The target is a carboxypeptidase-like regulatory domain-containing protein from Bacteroidota.

Target sequence: MSTFFSLYKFALYFAMLFNAGAATEASGLITDGKSKEPLSNVYVYTVKAEEETLSNDKGNFKLLSWQALPVTIVFEKNGYKSKRISLKQDEKNIRVLLEPN

Starting nanobody, numbered sequentially: QVQLVESGGGLVQAGGSLRLACIASGRTVGLLRMAWFRQAPGKEREFVAAISLYRDRTYYGESVKGRFTISRDNAKNTVYLQMNRLKPEDTAVYFCAAAGPTAGRLSDEEWFDFWGQGTQVTVSS

Folding the sequences together gives this model.
Amino acid sequence: MSTFFSLYKFALYFAMLFNAGAATEASGLITDGKSKEPLSNVYVYTVKAEEETLSNDKGNFKLLSWQALPVTIVFEKNGYKSKRISLKQDEKNIRVLLEPN
Amino acid sequence: QVQLVESGGGLVQAGGSLRLACIASGRTVGLLRMAWFRQAPGKEREFVAAISLYRDRTYYGESVKGRFTISRDNAKNTVYLQMNRLKPEDTAVYFCAAAGPTAGRLSDEEWFDFWGQGTQVTVSS
């Protein structure tokens, strides 16, 4: 019973991933535009939806969006000018430079 | 690790107001993405409202937009849902949910790691 239910739930989860429409990925590295140092805790979000994340200690981020393309992504951190990009397809090596105020 | 306790549910007449509270312990709400979901009898759980980590950006389900307001009080480690102009269709068990800053949608329950036990809201005609 539990093995059968586990396989069933796995199949439903797998089917949901393929049938829910592919998420579009935006991932990459965020750095200070002057020092080139990685920036952690940069807030990364889509303008029109509830999709959001933070950059990690190494300045890396990964954001997923299920919205119709193109999607506007905003990068914000106190002490820096905000930045926007337009995501038109999966982009896995985005280099984001934030300029200090 | 995070425990969530909802309160403020009850019986109210249509057109009335209620304020739900979700008190968190184990981690500050200022470090959590917080949301309210609800489930009416015989229906799937649906998204109600969410508040983001940054600048307290807020998001609402279409059926509650303009009537409900989510807010956060970091000093009390509490998230609130102010529900105005209540309708019988708002009758449901309301759940508080929380997640860290991982990728995902705030409107999709699968991205939330911590859940409260729920509080019943009943809106009579």

All structures and binding effects described here are computed predictions, not measurements.

Does the L106Y, S107Y variant bind more tightly or more loosely than the starting nanobody, the first template?

Prediction: Neither; it binds about as well, and the template stays. In CDR3, both positions lose their hydrogen bonds to target E50, although Y106 still rests against it. These bonds appear dispensable here.

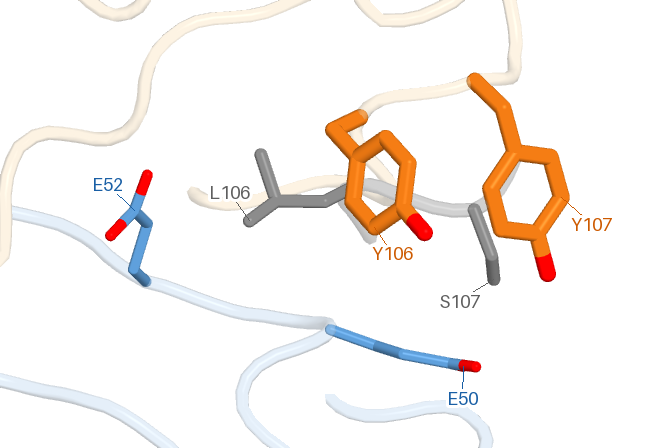
L106Y and S107Y by target E50 and E52, with old side chains gray, new ones orange and target residues blue. These views use one predicted model apiece and draw its polar contacts as dashes; the description keeps to bonds found in a majority of the models.

Is the R105H, L106I variant a stronger binder than the template?

Prediction: No, weaker. In the template, R105 lies against target E51 and W66, and L106 pairs its backbone with target E50. The variant cannot be placed reliably, so contacts offer no explanation.

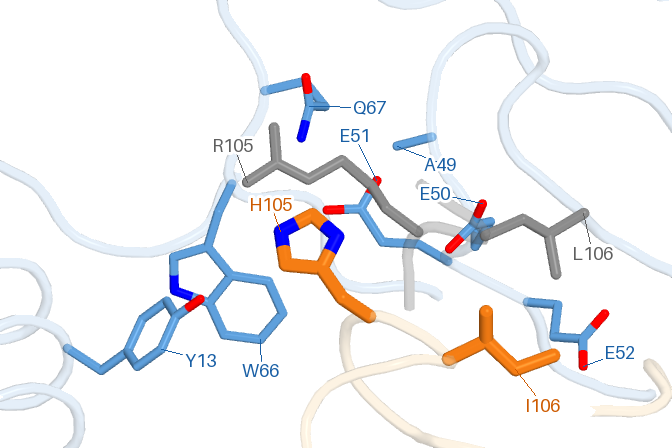
R105H and L106I near target E50, E51, E52 and W66.

Are S52A and Y54M likely to reinforce the interaction?

Prediction: No, it is likely left as is. In CDR2, A52 loses the serine's hydrogen bond to target Y43. M54 trades packing against target Y43 and E76 for a backbone hydrogen bond to Y43, which may compensate. Neither mutation is kept.

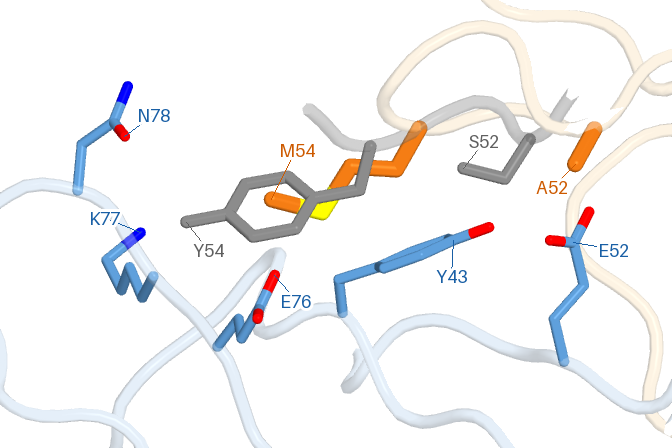
S52A and Y54M near target Y43, E52 and E76.

What is the verdict on Y54R with R57F: tighter, looser or the same?

Prediction: Tighter, and this becomes the template. R54 keeps the contact with target Y43 but leaves E76, and F57 takes over against target Y45. Binder R55 now also meets Y43 and hydrogen bonds to Y45. A ring may suit the target's tyrosine better than arginine does at 57, but neither mutation is tested alone.

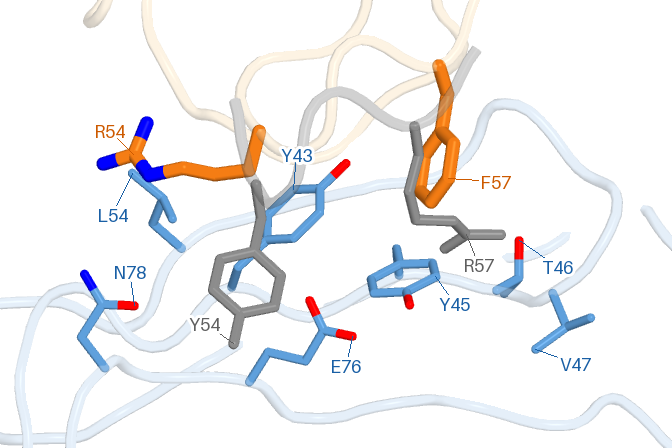
Y54R and R57F near target Y43, Y45 and E76.

Could you tell me whether M34A with R55I binds more tightly or more loosely?

Prediction: Far more loosely, with no dependable bound structure. M34 in CDR1 has no lasting target contact, whereas R55 engages target Y43 and Y45 and forms a salt bridge with E76. Losing its polar bonds is a plausible cause, though shrinking the usually buried M34 could also matter.

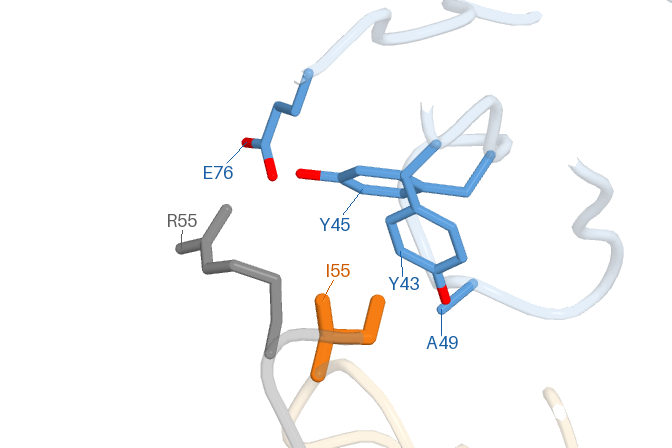
R55I near target Y43, Y45, A49 and E76.

Does R105I with E110V make a stronger binder?

Prediction: No, an equivalent one, and the template stays. I105 gives up target W66 and only grazes E50. V110 keeps the glutamate's contact with target M16 and adds L12, a hydrophobic gain that may offset the loss.

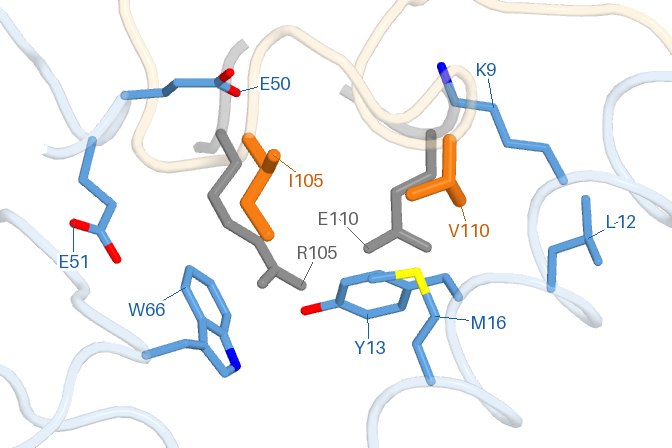
R105I and E110V near target L12, M16, E50 and W66.

Is the interaction likely to be reinforced by R55I and F112Y?

Prediction: No, likely badly undermined. I55 touches target Y43 and Y45 but cannot supply arginine's hydrogen bond or salt bridge. In CDR3, position 112 loses its backbone hydrogen bond to target K9. The binder shifts, and its F57 leaves target Y45.

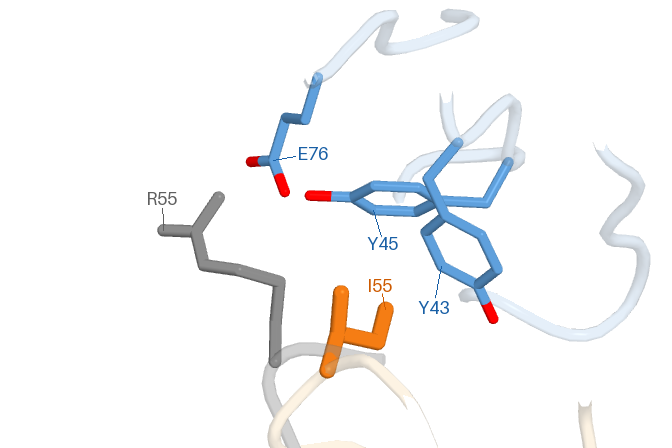
R55I beside target Y43, Y45 and E76.

Tighter, looser or the same for R55I with S107T?

Prediction: Much looser. The polar bonds at 55 vanish, the binder shifts again, and T107 loses the serine's hydrogen bonds to target E50. Large losses with three different partner mutations point to R55I as the shared cause.

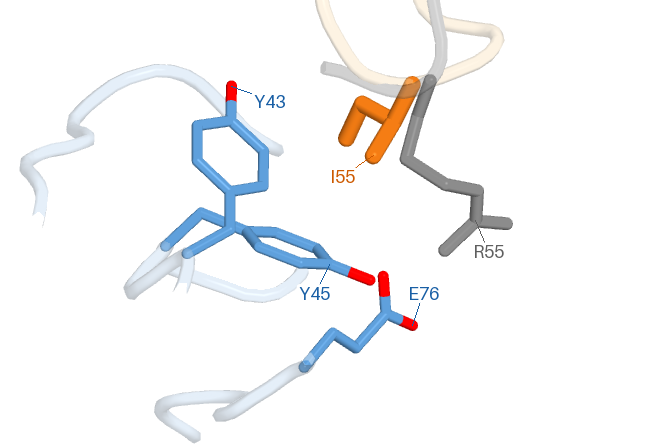
R55I with target Y43, Y45 and E76.

Would you say the F57L, F112Y variant binds more tightly or more loosely?

Prediction: Far more loosely. In the template, F57 sits against target Y45 and the F112 backbone bonds to target K9. The variant's placement is too uncertain to show what becomes of either contact.

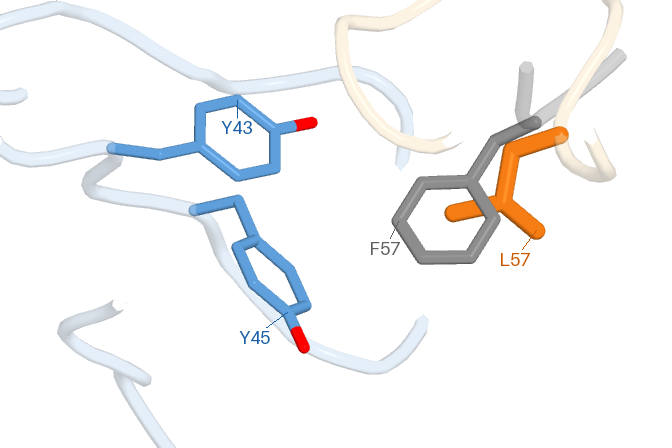
F57L near target Y43 and Y45.

Is the Y59F, E110Y variant stronger than the template?

Prediction: Yes, stronger, and both mutations carry forward. F59 in CDR2 loses a hydrogen bond to the target A49 backbone but stays against A49 and E50. Where E110 reaches only target M16, Y110 spreads over K9, L12, Y13 and M16, with a backbone hydrogen bond to K9. Either mutation could be responsible.

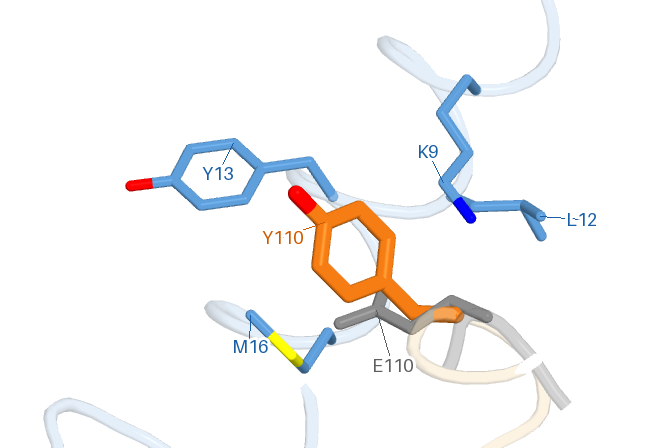
E110Y near target K9, L12, Y13 and M16.

Should L53W and R54F reinforce the interaction?

Prediction: No, they likely undermine it severely. In CDR2, bulky W53 loses the leucine's packing and backbone hydrogen bond with target E52. F54 leaves target L54 for Y45 and E76 while keeping Y43. Removing a positive charge near these glutamates may add to the cost.

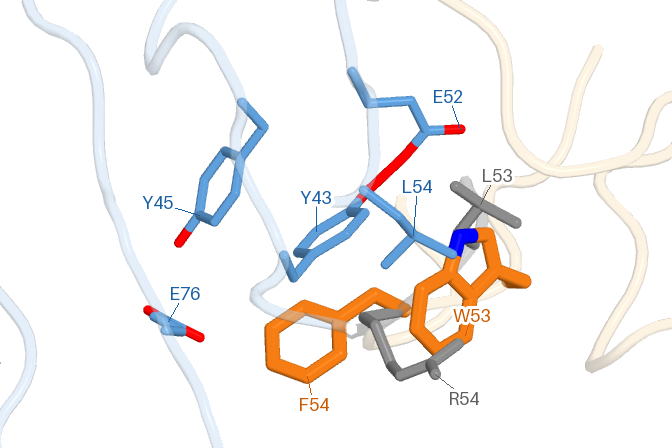
L53W and R54F near target Y43, Y45, E52, L54 and E76.

What is the verdict on R54F with Y110F?

Prediction: Much looser. F110 retains most of the tyrosine's contacts, losing only packing against target K9. F54 again meets target Y45 and E76, and binder R55 loses its hydrogen bond to Y45. R54F, shared with the previous trial, is the likelier cause.

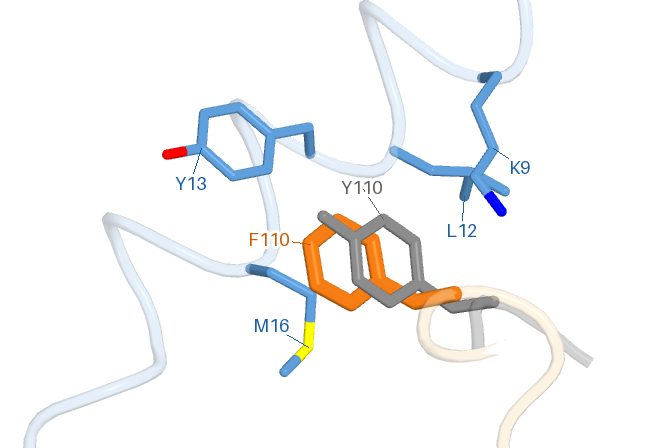
Y110F near target K9, L12, Y13 and M16.

Does A103V with L106F bind more tightly or more loosely than the template?

Prediction: More loosely. A103 in CDR3 fits against target K62, L63 and L64, while valine reaches only K62. F106 touches target E50 but loses the backbone pairing with it. The larger side chains may keep the loop from lying close.

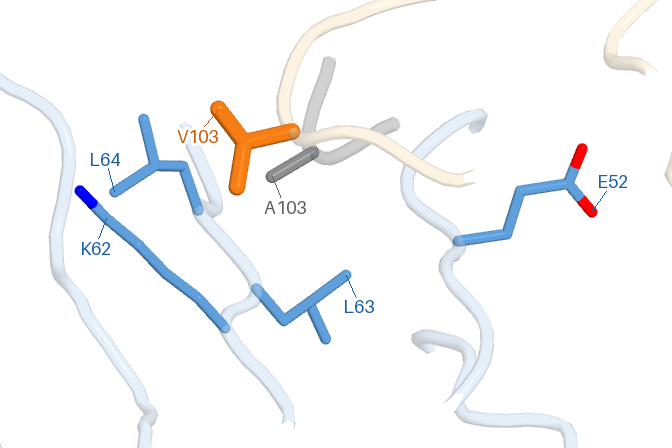
A103V near target K62, L63 and L64.

Is the S107T, Y110E variant a stronger binder?

Prediction: Yes, stronger, and it becomes the template, restoring the original E110. Neither new residue contacts the target steadily, so the tyrosine's patch on target K9, L12, Y13 and M16 is lost. However, the backbones of binder P101, A103 and G104 gain hydrogen bonds to target L54, T53 and E52, respectively. Better seating of CDR3 along this strand may outweigh the lost packing.

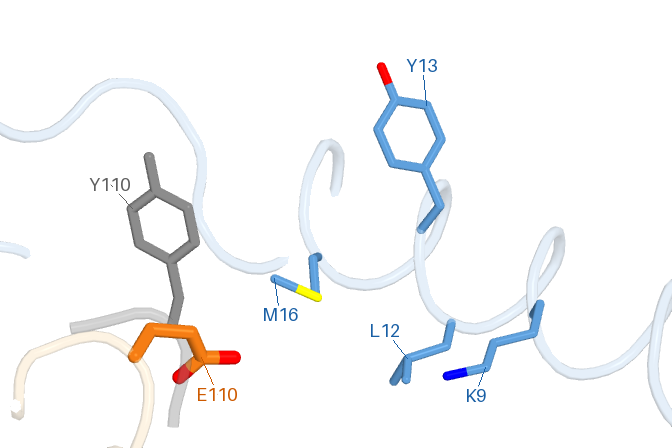
Y110E near target K9, L12, Y13 and M16.

Are L53R and A103T likely to reinforce binding?

Prediction: No, it is likely greatly undermined, even though R53 adds a salt bridge with target E52. T103 bonds to the target E52 backbone instead of T53, and binder P101 and G104 lose their backbone pairing with target L54 and E52. New side-chain bonds seem a poor substitute for that pairing.

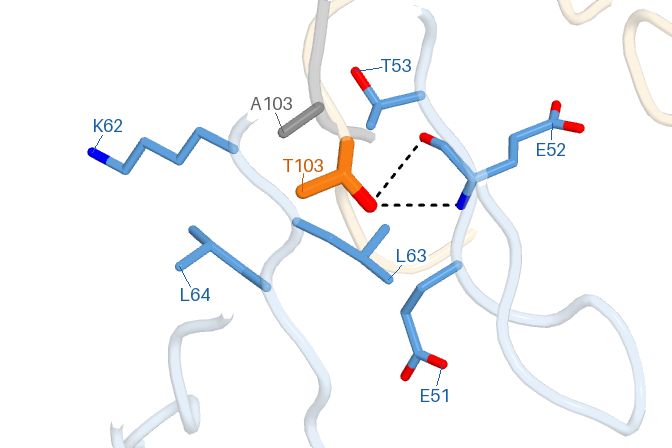
A103T near target E52, T53 and L64.

Tighter, looser or the same for F59L with T102Y?

Prediction: Much looser. L59 keeps target E50 but loses A49, while position 102 in CDR3 only brushes target E52 and T53 before and after. Binder R55 loses its hydrogen bond and salt bridge, and F57 leaves target Y45. The ring at 59 may brace CDR2, although T102Y could share the blame.

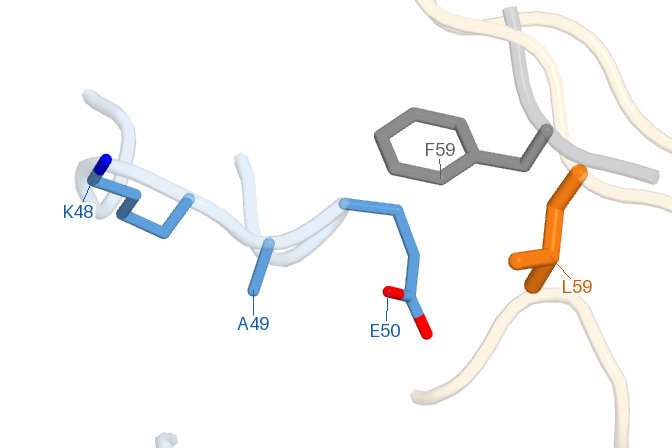
F59L near target K48, A49 and E50.

On the current template, does F57L with F112Y bind more tightly or more loosely?

Prediction: Far more loosely. L57 loses the ring's contacts with target Y45 and A49, and CDR3 loses backbone hydrogen bonds along target E52 to L54. Position 112 has no steady contact either way, which suggests F57L is responsible, though an indirect effect of F112Y remains possible.

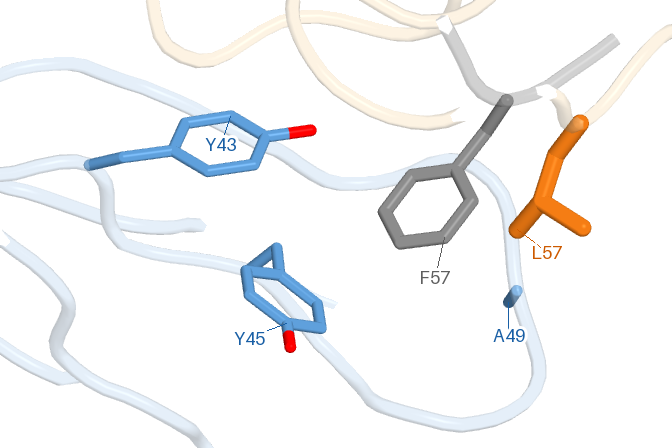
F57L near target Y43, Y45 and A49.

Which design comes out best overall?

Prediction: The one carrying Y54R, R57F, Y59F and S107T. It is expected to bind far better than the start, with moderate confidence in its modelled interface.

Final sequence: QVQLVESGGGLVQAGGSLRLACIASGRTVGLLRMAWFRQAPGKEREFVAAISLRRDFTFYGESVKGRFTISRDNAKNTVYLQMNRLKPEDTAVYFCAAAGPTAGRLTDEEWFDFWGQGTQVTVSS

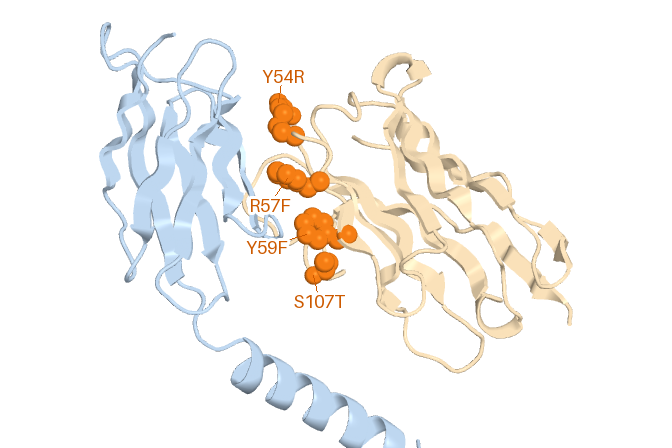
The final complex, with the target pale blue, the binder pale orange and side chains that differ from the start as orange spheres.

What does this target want from a binder?

In CDR2, the predictions favor arginine at 55 to bond with target Y45 and E76, arginine at 54 against target Y43 and L54, and leucine at 53 beside target E52, which also forms a salt bridge with binder R33. They favor phenylalanines at 57 and 59 over target Y45, A49 and E50.

In CDR3, they favor a backbone lying close along target E50 to L54, through P101, small A103 and G104, and L106, with R105 and W111 against target W66. Positions 105, 107 and 110 tolerate some change, and broad contact at 110 appears unnecessary.

Because the mutations come in pairs, individual preferences are inferences. With that caution, the predictions argue against isoleucine at 55, phenylalanine at 54, tryptophan or arginine at 53, leucine at 57 or 59, and branched side chains at 103.